# Designing a minibinder against a Streptomyces dimethyltransferase

The target is dTDP-3-amino-3,6-dideoxy-alpha-D-glucopyranose N,N-dimethyltransferase: MAHSSATAGPQADYSGEIAELYDLVHQGKGKDYHREAADLAALVRRHSPKAASLLDVACGTGMHLRHLADSFGTVEGLELSADMLAIARRRNPDAVLHHGDMRDFSLGRRFSAVTCMFSSIGHLAGQAELDAALERFAAHVLPDGVVVVEPWWFPENFTPGYVAAGTVEAGGTTVTRVSHSSREGEATRIEVHYLVAGPDRGITHHEESHRITLFTREQYERAFTAAGLSVEFMPGGPSGRGLFTGLPGAKGETR

The starting binder is a helical protein of 63 residues: GEISFEYEDLEAMSYEELEDLLEDGYDLMEEDLSDEDEDTVEVMMIIAMFFMRDIEREERRRR

In silico complex, binder last:
């Protein structure tokens, strides 16, 4: 079969190790996970000055989580991918890391901050799943705490047709990556192709495909409000996509 | 220091060995690496992930 494995599988089951690696290496030249974690900690402290605990939802391989532990007395993580979680546990041996689904988890405790960063929320398929996730985040935040979510692009801010390409050489191996982003209904489709070449091996080809829901700002805000959180949106953020903050106690106030 | 690898060594690794390599790679990417060493770690990690994917596919096919 010549067709790629471009599946539209469940968002929570996304195991994008290669996509996360791409962000680490290609976007991360000059990238500073320590600075990003410090900025998040400062944001949390602006809203909850005495914040001592944080739950990092969709913590991946724990790149930010290890630095967040410098800022909070307790940092825990939640991750759906068993493979990513295994790496996160080895990198963060003192942290409590849960194998779980952001749509349906229960840890039996609350945190000063519940965060879902780096557009991980965009792997949810629709409003029902977004509502479910935000309800779970609200159930795990302390009354004086804060929920922080970094969205994917809103539909009006997404530029279809974006192409990125790069080549890296090392150890007699050349890796070329080309990606294309398109609009697919209510989502971004990112197709990524790799060529791996060496003098004695010739050329091999690999591909991956990702679907990331283009929730509107209003859809996010509706999910926060339905969960009983008073929501604000801040432009900018780590990737220029903005940040939502939600505070407990104001459920349904803006009917 | 100068970081290096051989493609054939990665190809021969078990899934668990490849996971260990990726963990080392993530740790290295937090260090102040030269541009050359960053490129080496990037290539190594990408190849390792492709081999892990191949092993996963083979295991699913045999179940």
């Amino acid at each position: 079969m010549a067709h790629s494995s471009a599946t539209a599988g469940p968002q929570a089951d996304y195991s994008g190790e290669i996509a996360e690696l791409y962000d680490l290496v290609h976007q991360g030249k000059g990238k500073d996970y320590h600075r990003e974690a410090a900025d998040l900690a400062a944001l949390v402290r602006r809203h909850s000055p005495k914040a001592a605990s944080l739950l990092d939802v969709a913590c991946g391989t724990g790149m930010h989580l290890r630095h967040l532990a410098d800022s909070f007395g307790t940092v825990e993580g939640l991750e759906l991918s068993a493979d990513m979680l295994a790496i996160a546990r080895r990198r963060n041996p003192d942290a409590v890391l849960h194998h779980g689904d952001m749509r349906d988890f229960s840890l039996g405790r609350r945190f000063s901050a519940v965060t879902c960063m780096f557009s991980s929320i965009g792997h949810l398929a629709g409003q029902a799943e977004l509502d479910a996730a935000l309800e779970r985040f609200a159930a795990h935040v302390l009354p004086d705490g804060v929920v922080v979510v970094e969205p994917w692009w809103f539909p009006e801010n997404f530029t279809p047709g974006y192409v990125a390409a790069g080549t890296v050489e090392a150890g007699g191996t050349t890796v070329t990556r080309v990606s294309h982003s398109s609009r697919e209904g209510e989502a971004t489709r990112i197709e990524v192709h790799y060529l791996v070449a060496g003098p004695d091996r010739g050329i091999t080809h690999h591909e991956e495909s990702h679907r990331i829901t283009l929730f509107t700002r209003e859809q996010y805000e509706r999910a926060f409000t339905a969960a009983g959180l008073s929501v604000e949106f801040m432009p900018g953020g780590p990737s220029g996509r903005g940040l939502f903050t939600g505070l407990p106690g104001a459920k349904g106030e803006t009917r | 220091g100068e970081i290096s690898f051989e493609y054939e060594d990665l190809e021969a690794m078990s899934y668990e060995e490849l996971e260990d390599l990726l963990e080392d790679g993530y740790d290295l990417m937090e260090e102040d690496l030269s541009d050359e060493d960053e490129d080496t770690v990037e290539v190594m990690m990408i190849i390792a992930m492709f081999f892990m994917r191949d092993i996963e596919r083979e295991e699913r096919r045999r179940r």

The target site spans helices bearing Ile18, Leu21, Val25 and Arg90, and strands bearing Thr173, Tyr194, His206 and Glu208. All structures and binding outcomes here are computed rather than measured. Each trial alters the running best, initially the starting binder.

1. Should the variant with F50Y and R57S bind worse than the running best? Yes, it is predicted to bind far worse. In the binder's third helix, Phe50 packs against the target's Ile18, Tyr194, Val196 and His206, while Arg57 has no steady contact. The variant cannot be placed reliably. A hydroxyl may suit this largely hydrophobic patch poorly, but neither substitution is tested alone.

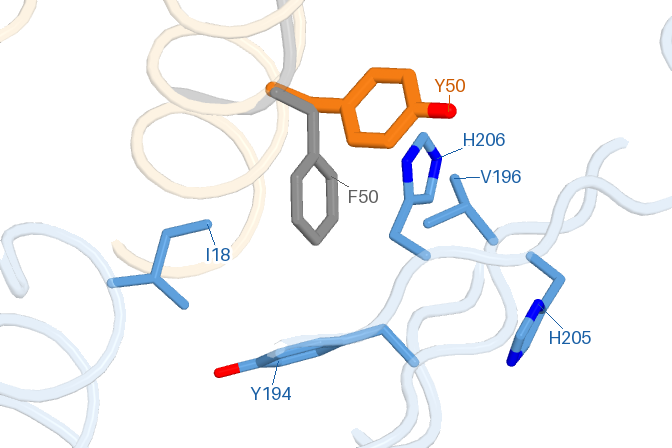
F50Y laid onto the earlier pose near Ile18, Tyr194 and His206, with the old side chain gray, the new one orange and target residues blue. Each close-up shows one of several predicted models, with close polar atoms joined by dashes; the text counts only contacts that most of the models share.

2. True or false: F50M would outperform the running best. False, it is predicted to underperform. Phe50's packing again gives way to an uncertain pose. Methionine is hydrophobic, but perhaps too flexible to replace the ring.

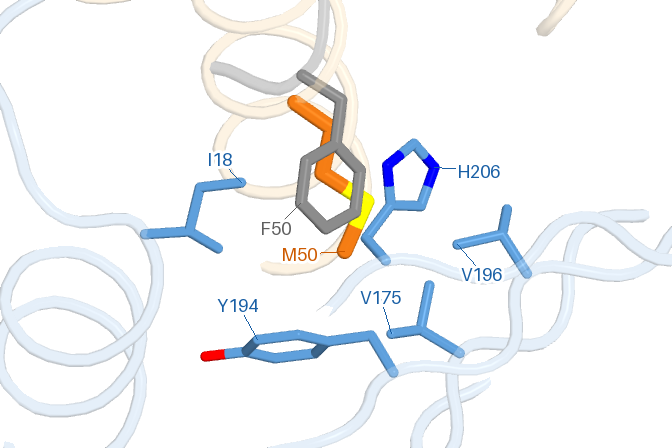
F50M beside the target's Ile18, Tyr194, Val196 and His206.

3. Is the I47L variant a poorer binder? No, it is modelled as a better one, and becomes the running best. Both side chains pack against the target's Thr173. Nearby, binder Met45 trades the target's Leu21 for Val25. The contacts leave the gain unexplained, though leucine generally favors helices more than isoleucine does.

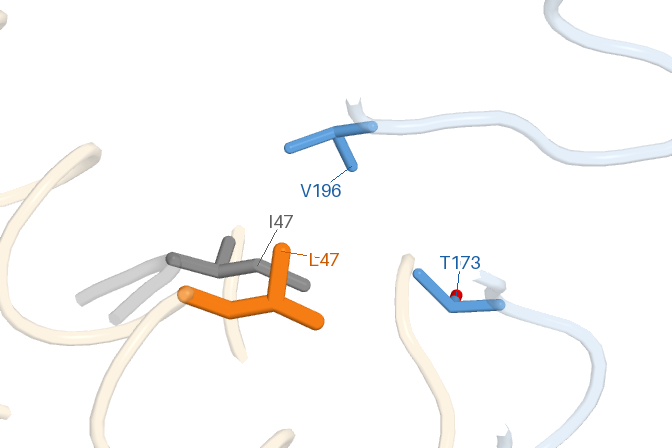
I47L beside the target's Thr173 and Val196.

4. Should F50L be a priority to make? Not particularly: predicted binding is about the same, so Phe50 stays. Leucine keeps the target's His206 and picks up Ile18, but loses Tyr194 and Val196. A branched hydrophobic side chain can apparently stand in for the ring.

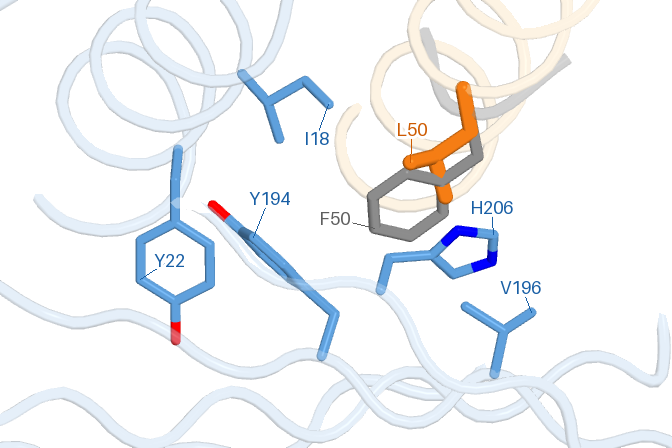
F50L beside the target's Ile18, Tyr194, Val196 and His206.

5. Would E8Q weaken binding? No, it is expected to change little, and is not kept. The binder's first helix loses its salt bridge from Glu8 to the target's Arg201. Binder Tyr7 gains a hydrogen bond to that arginine, which may compensate.

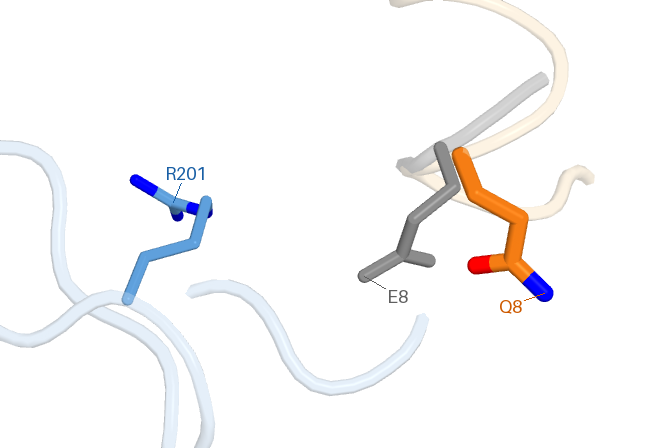
E8Q beside the target's Arg201.

6. True or false: M49Y would beat the running best. True, it is predicted to bind better, and is carried forward. Binder Met49 lies against the target's Leu21 and Tyr22. Tyrosine instead packs on Glu17 and Ile18 and hydrogen-bonds to Glu208, plausibly serving both the oily and polar parts of this surface.

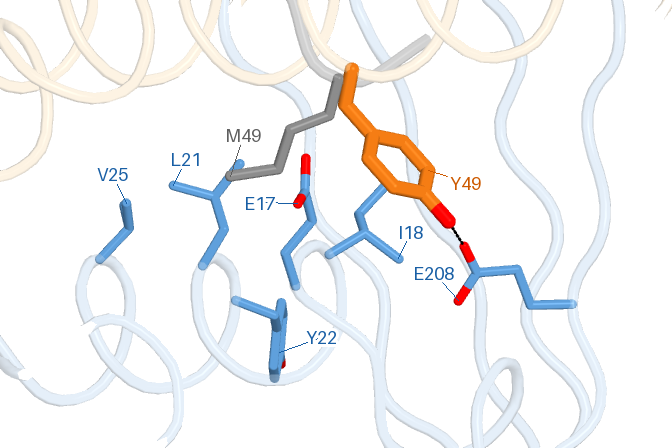
M49Y among the target's Glu17, Ile18, Leu21, Tyr22 and Glu208.

7. Do E23V and Y49I together make a poorer binder? No, a better one by prediction, and both are kept. In the binder's second helix, Val23 gives up a salt bridge to the target's Arg90 but still packs against it and adds Ile87. Ile49 loses the hydrogen bond to the target's Glu208 and nestles against Ile18, Leu21 and Tyr22. Hydrophobic packing seems to repay the lost polar bonds, though the credit cannot be divided.

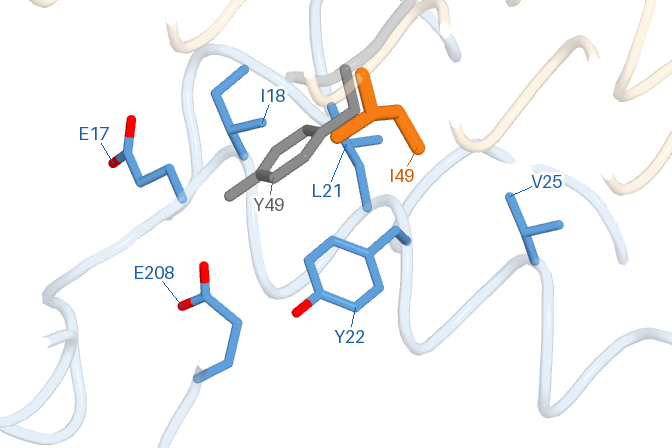
Y49I among the target's Ile18, Leu21, Tyr22 and Glu208.

8. Does the pair E42K and R53A deserve priority? No, predicted binding falls sharply. Binder Glu42 and Arg53 form salt bridges with the target's Lys29 and Glu208, respectively. Reversing one charge and removing the other leaves no dependable pose, and either could be responsible.

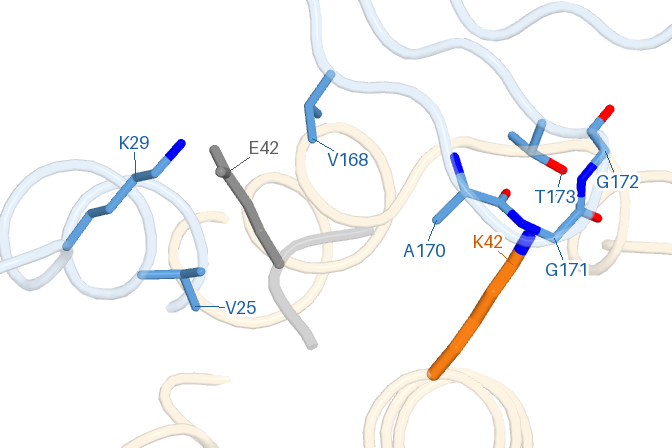
E42K laid onto the earlier pose near the target's Val25, Lys29 and Val168.

9. Should M29L bind worse than the running best? No, it is computed to bind better, and is adopted. Binder Met29 touches the target's Val25 and Gly28, whereas leucine covers Leu24 and Val25, probably a closer hydrophobic match. Binder Tyr26 also gains contact with the target's Leu24.

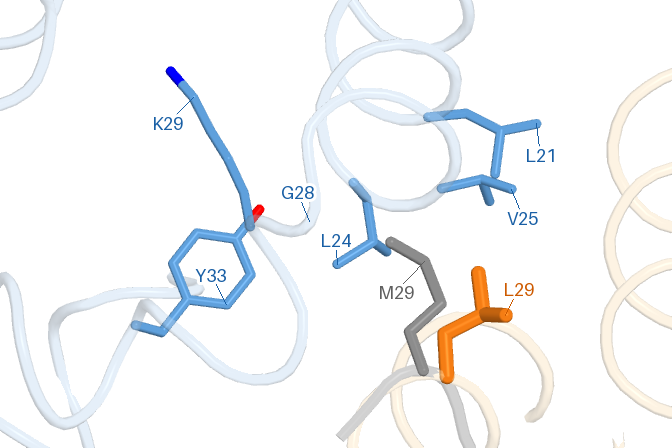
M29L beside the target's Leu24, Val25 and Gly28.

10. True or false: E42A would improve on the running best. False, it is expected to bind worse. Binder Glu42 packs against the target's Val25 and His26 and hydrogen-bonds to the histidine. Alanine reaches only Val25, suggesting that length and a polar tip matter here.

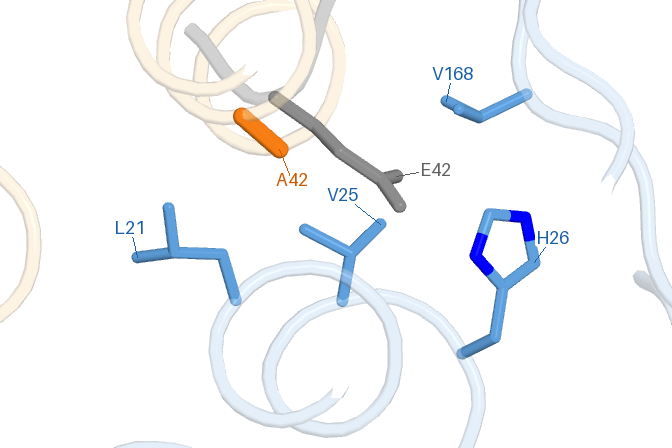
E42A beside the target's Val25 and His26.

11. Is the E19Y variant a poorer binder? Yes, far poorer in the prediction. Binder Glu19 forms a salt bridge with the target's Arg90. Tyrosine instead packs against Ala86, Ile87 and Arg90 and hydrogen-bonds to the backbone of Asp83. However, the pose shifts and binder Tyr15 and Tyr26 each lose a hydrogen bond, so the bulky ring may be displacing the helix.

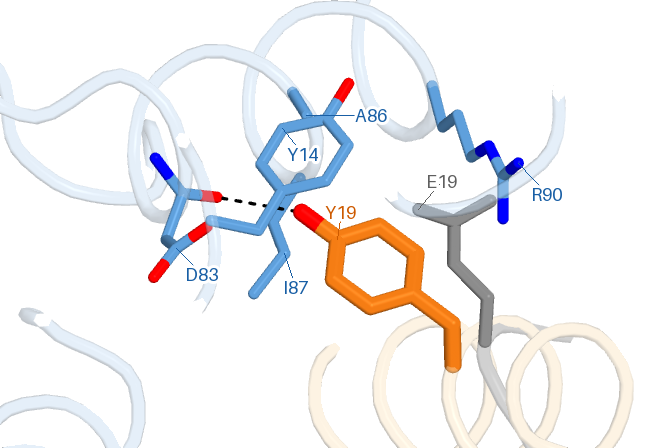
E19Y among the target's Asp83, Ala86, Ile87 and Arg90.

12. Is D20W worth prioritizing? Not especially: modelled binding barely moves, and Asp20 stays. Its salt bridge to the target's Arg90 gives way to tryptophan packing on the same arginine, apparently an even trade.

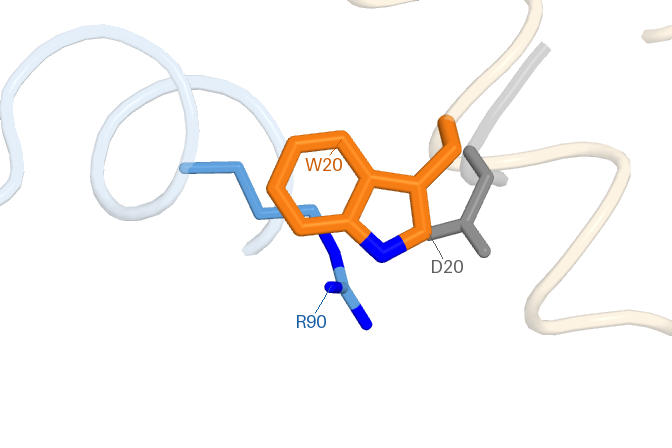
D20W beside the target's Arg90.

13. Would L47I with R53S weaken binding? Yes, the predicted loss is large. Binder position 47 still touches the target's Thr173, but Ser53 loses the salt bridge to Glu208 and only grazes Asp13 and Tyr14. Undoing trial 3 probably costs something, and the missing arginine may add to it.

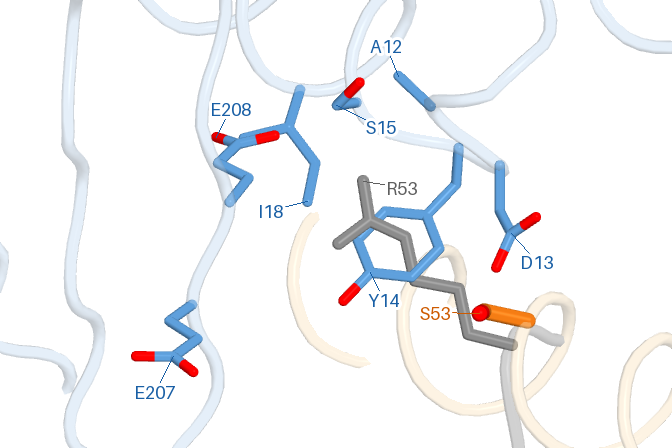
R53S near the target's Asp13, Tyr14 and Glu208.

14. True or false: Y7E with E56Y would outperform the running best. False, the pair is predicted to do far worse. Binder Glu7 keeps tyrosine's contact with the target's Arg201, adding a salt bridge there and a hydrogen bond to Thr173. Tyr56 removes a like-charge pairing with the target's Asp83 and packs on Ser15. But binder Glu8 loses its own bridge, and Phe5 leaves the target's Ala170 and Gly171. Those losses may outweigh the gains, with neither substitution singled out.

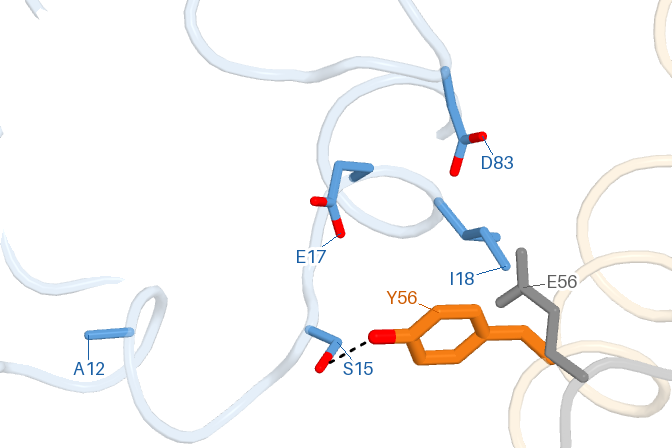
E56Y near the target's Ser15 and Asp83.

15. Is the E19Q variant a poorer binder? No, it is modelled as roughly equivalent, and is set aside. Glutamine replaces the salt bridge to the target's Arg90 with a hydrogen bond and packing. Alongside trial 11, this suggests that size matters more than charge here.

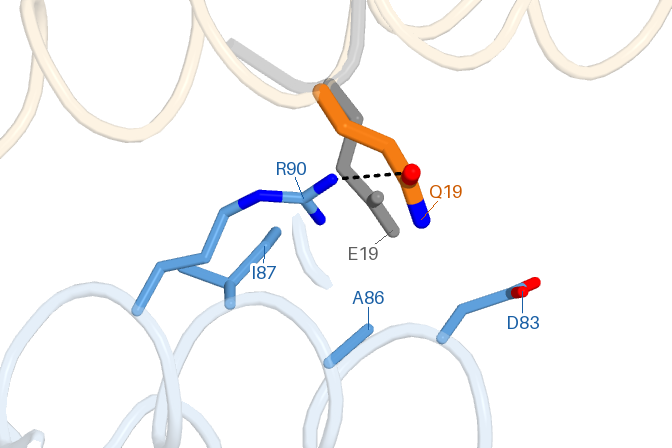
E19Q beside the target's Asp83, Ile87 and Arg90.

16. Should F50D be a priority? No, predicted binding falls. Aspartate forms a salt bridge with the target's Arg201 and hydrogen bonds with Thr204 and His206, but abandons Ile18, Tyr194 and Val196. Polar bonds seem a poor substitute for covering that patch.

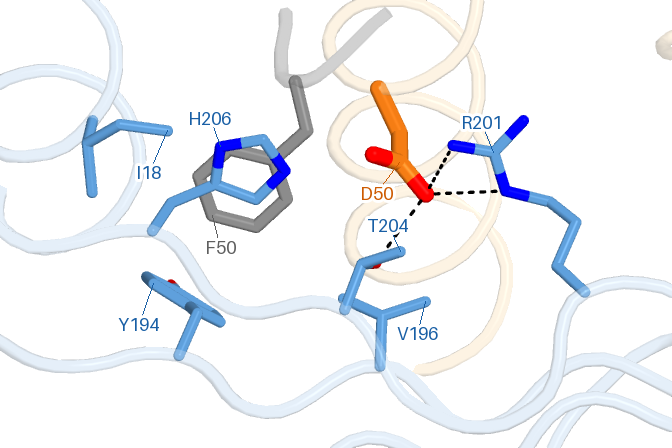
F50D among the target's Tyr194, Val196, Arg201, Thr204 and His206.

17. Should L29F with E38K bind worse than the running best? Yes, far worse by prediction. Binder position 29 moves from the target's Leu24 and Val25 to Gly28 and Lys29. Position 38 leaves Val25 and meets the target's Lys29, now with a matching positive charge. The pose shifts, and bulk, repulsion or both could be the cause.

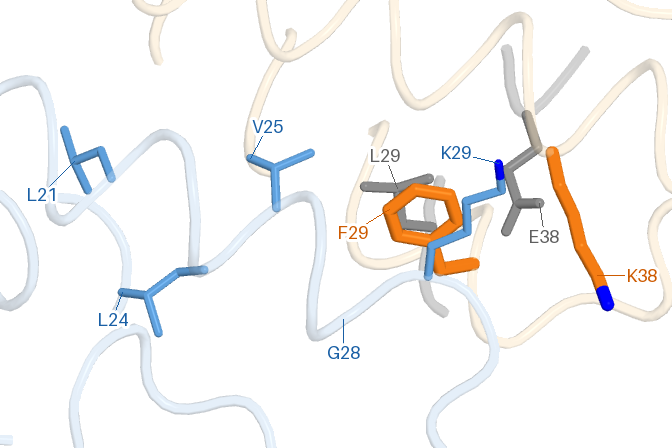
L29F and E38K near the target's Leu24, Val25, Gly28 and Lys29.

The best design overall carries E23V, M29L, I47L and M49I, and is predicted to bind far better than the start, with a confidently modelled interface: GEISFEYEDLEAMSYEELEDLLVDGYDLLEEDLSDEDEDTVEVMMILAIFFMRDIEREERRRR

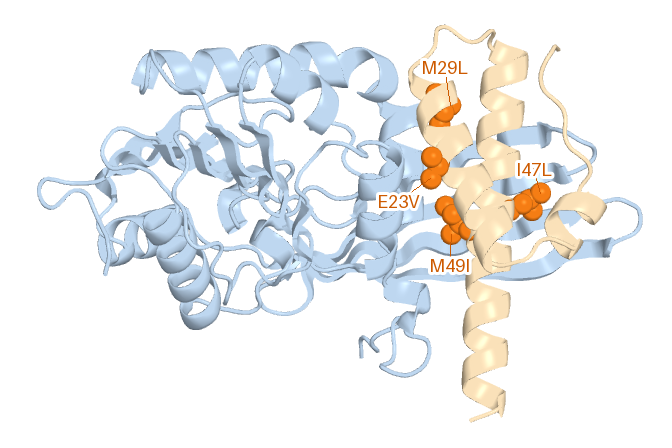
The final complex, with the target pale blue, the binder pale orange and side chains that differ from the start as orange spheres.

For this target, the predictions favor well-fitted hydrophobic side chains along the binder's second and third helices. They support Leu29 against the target's Leu24 and Val25, Leu47 against Thr173, and phenylalanine or leucine at 50 near Ile18 and His206. Binder Val23 and Ile49 help as a pair, meeting the target's Ile87 and Ile18, respectively. Binder Tyr26 also packs broadly, though it is never varied.

Among polar contacts, the predictions favor keeping binder Glu42 on the target's His26. Binder Arg53, paired with the target's Glu208, also looks worth keeping, though it is only changed alongside other substitutions. The charges at binder positions 8, 19 and 20 appear individually replaceable.

The predictions argue against methionine or aspartate at binder position 50, alanine at 42 and tyrosine at 19. They also disfavor the paired substitutions that put lysine near the target's Lys29, and new contacts that come at the cost of the existing pose.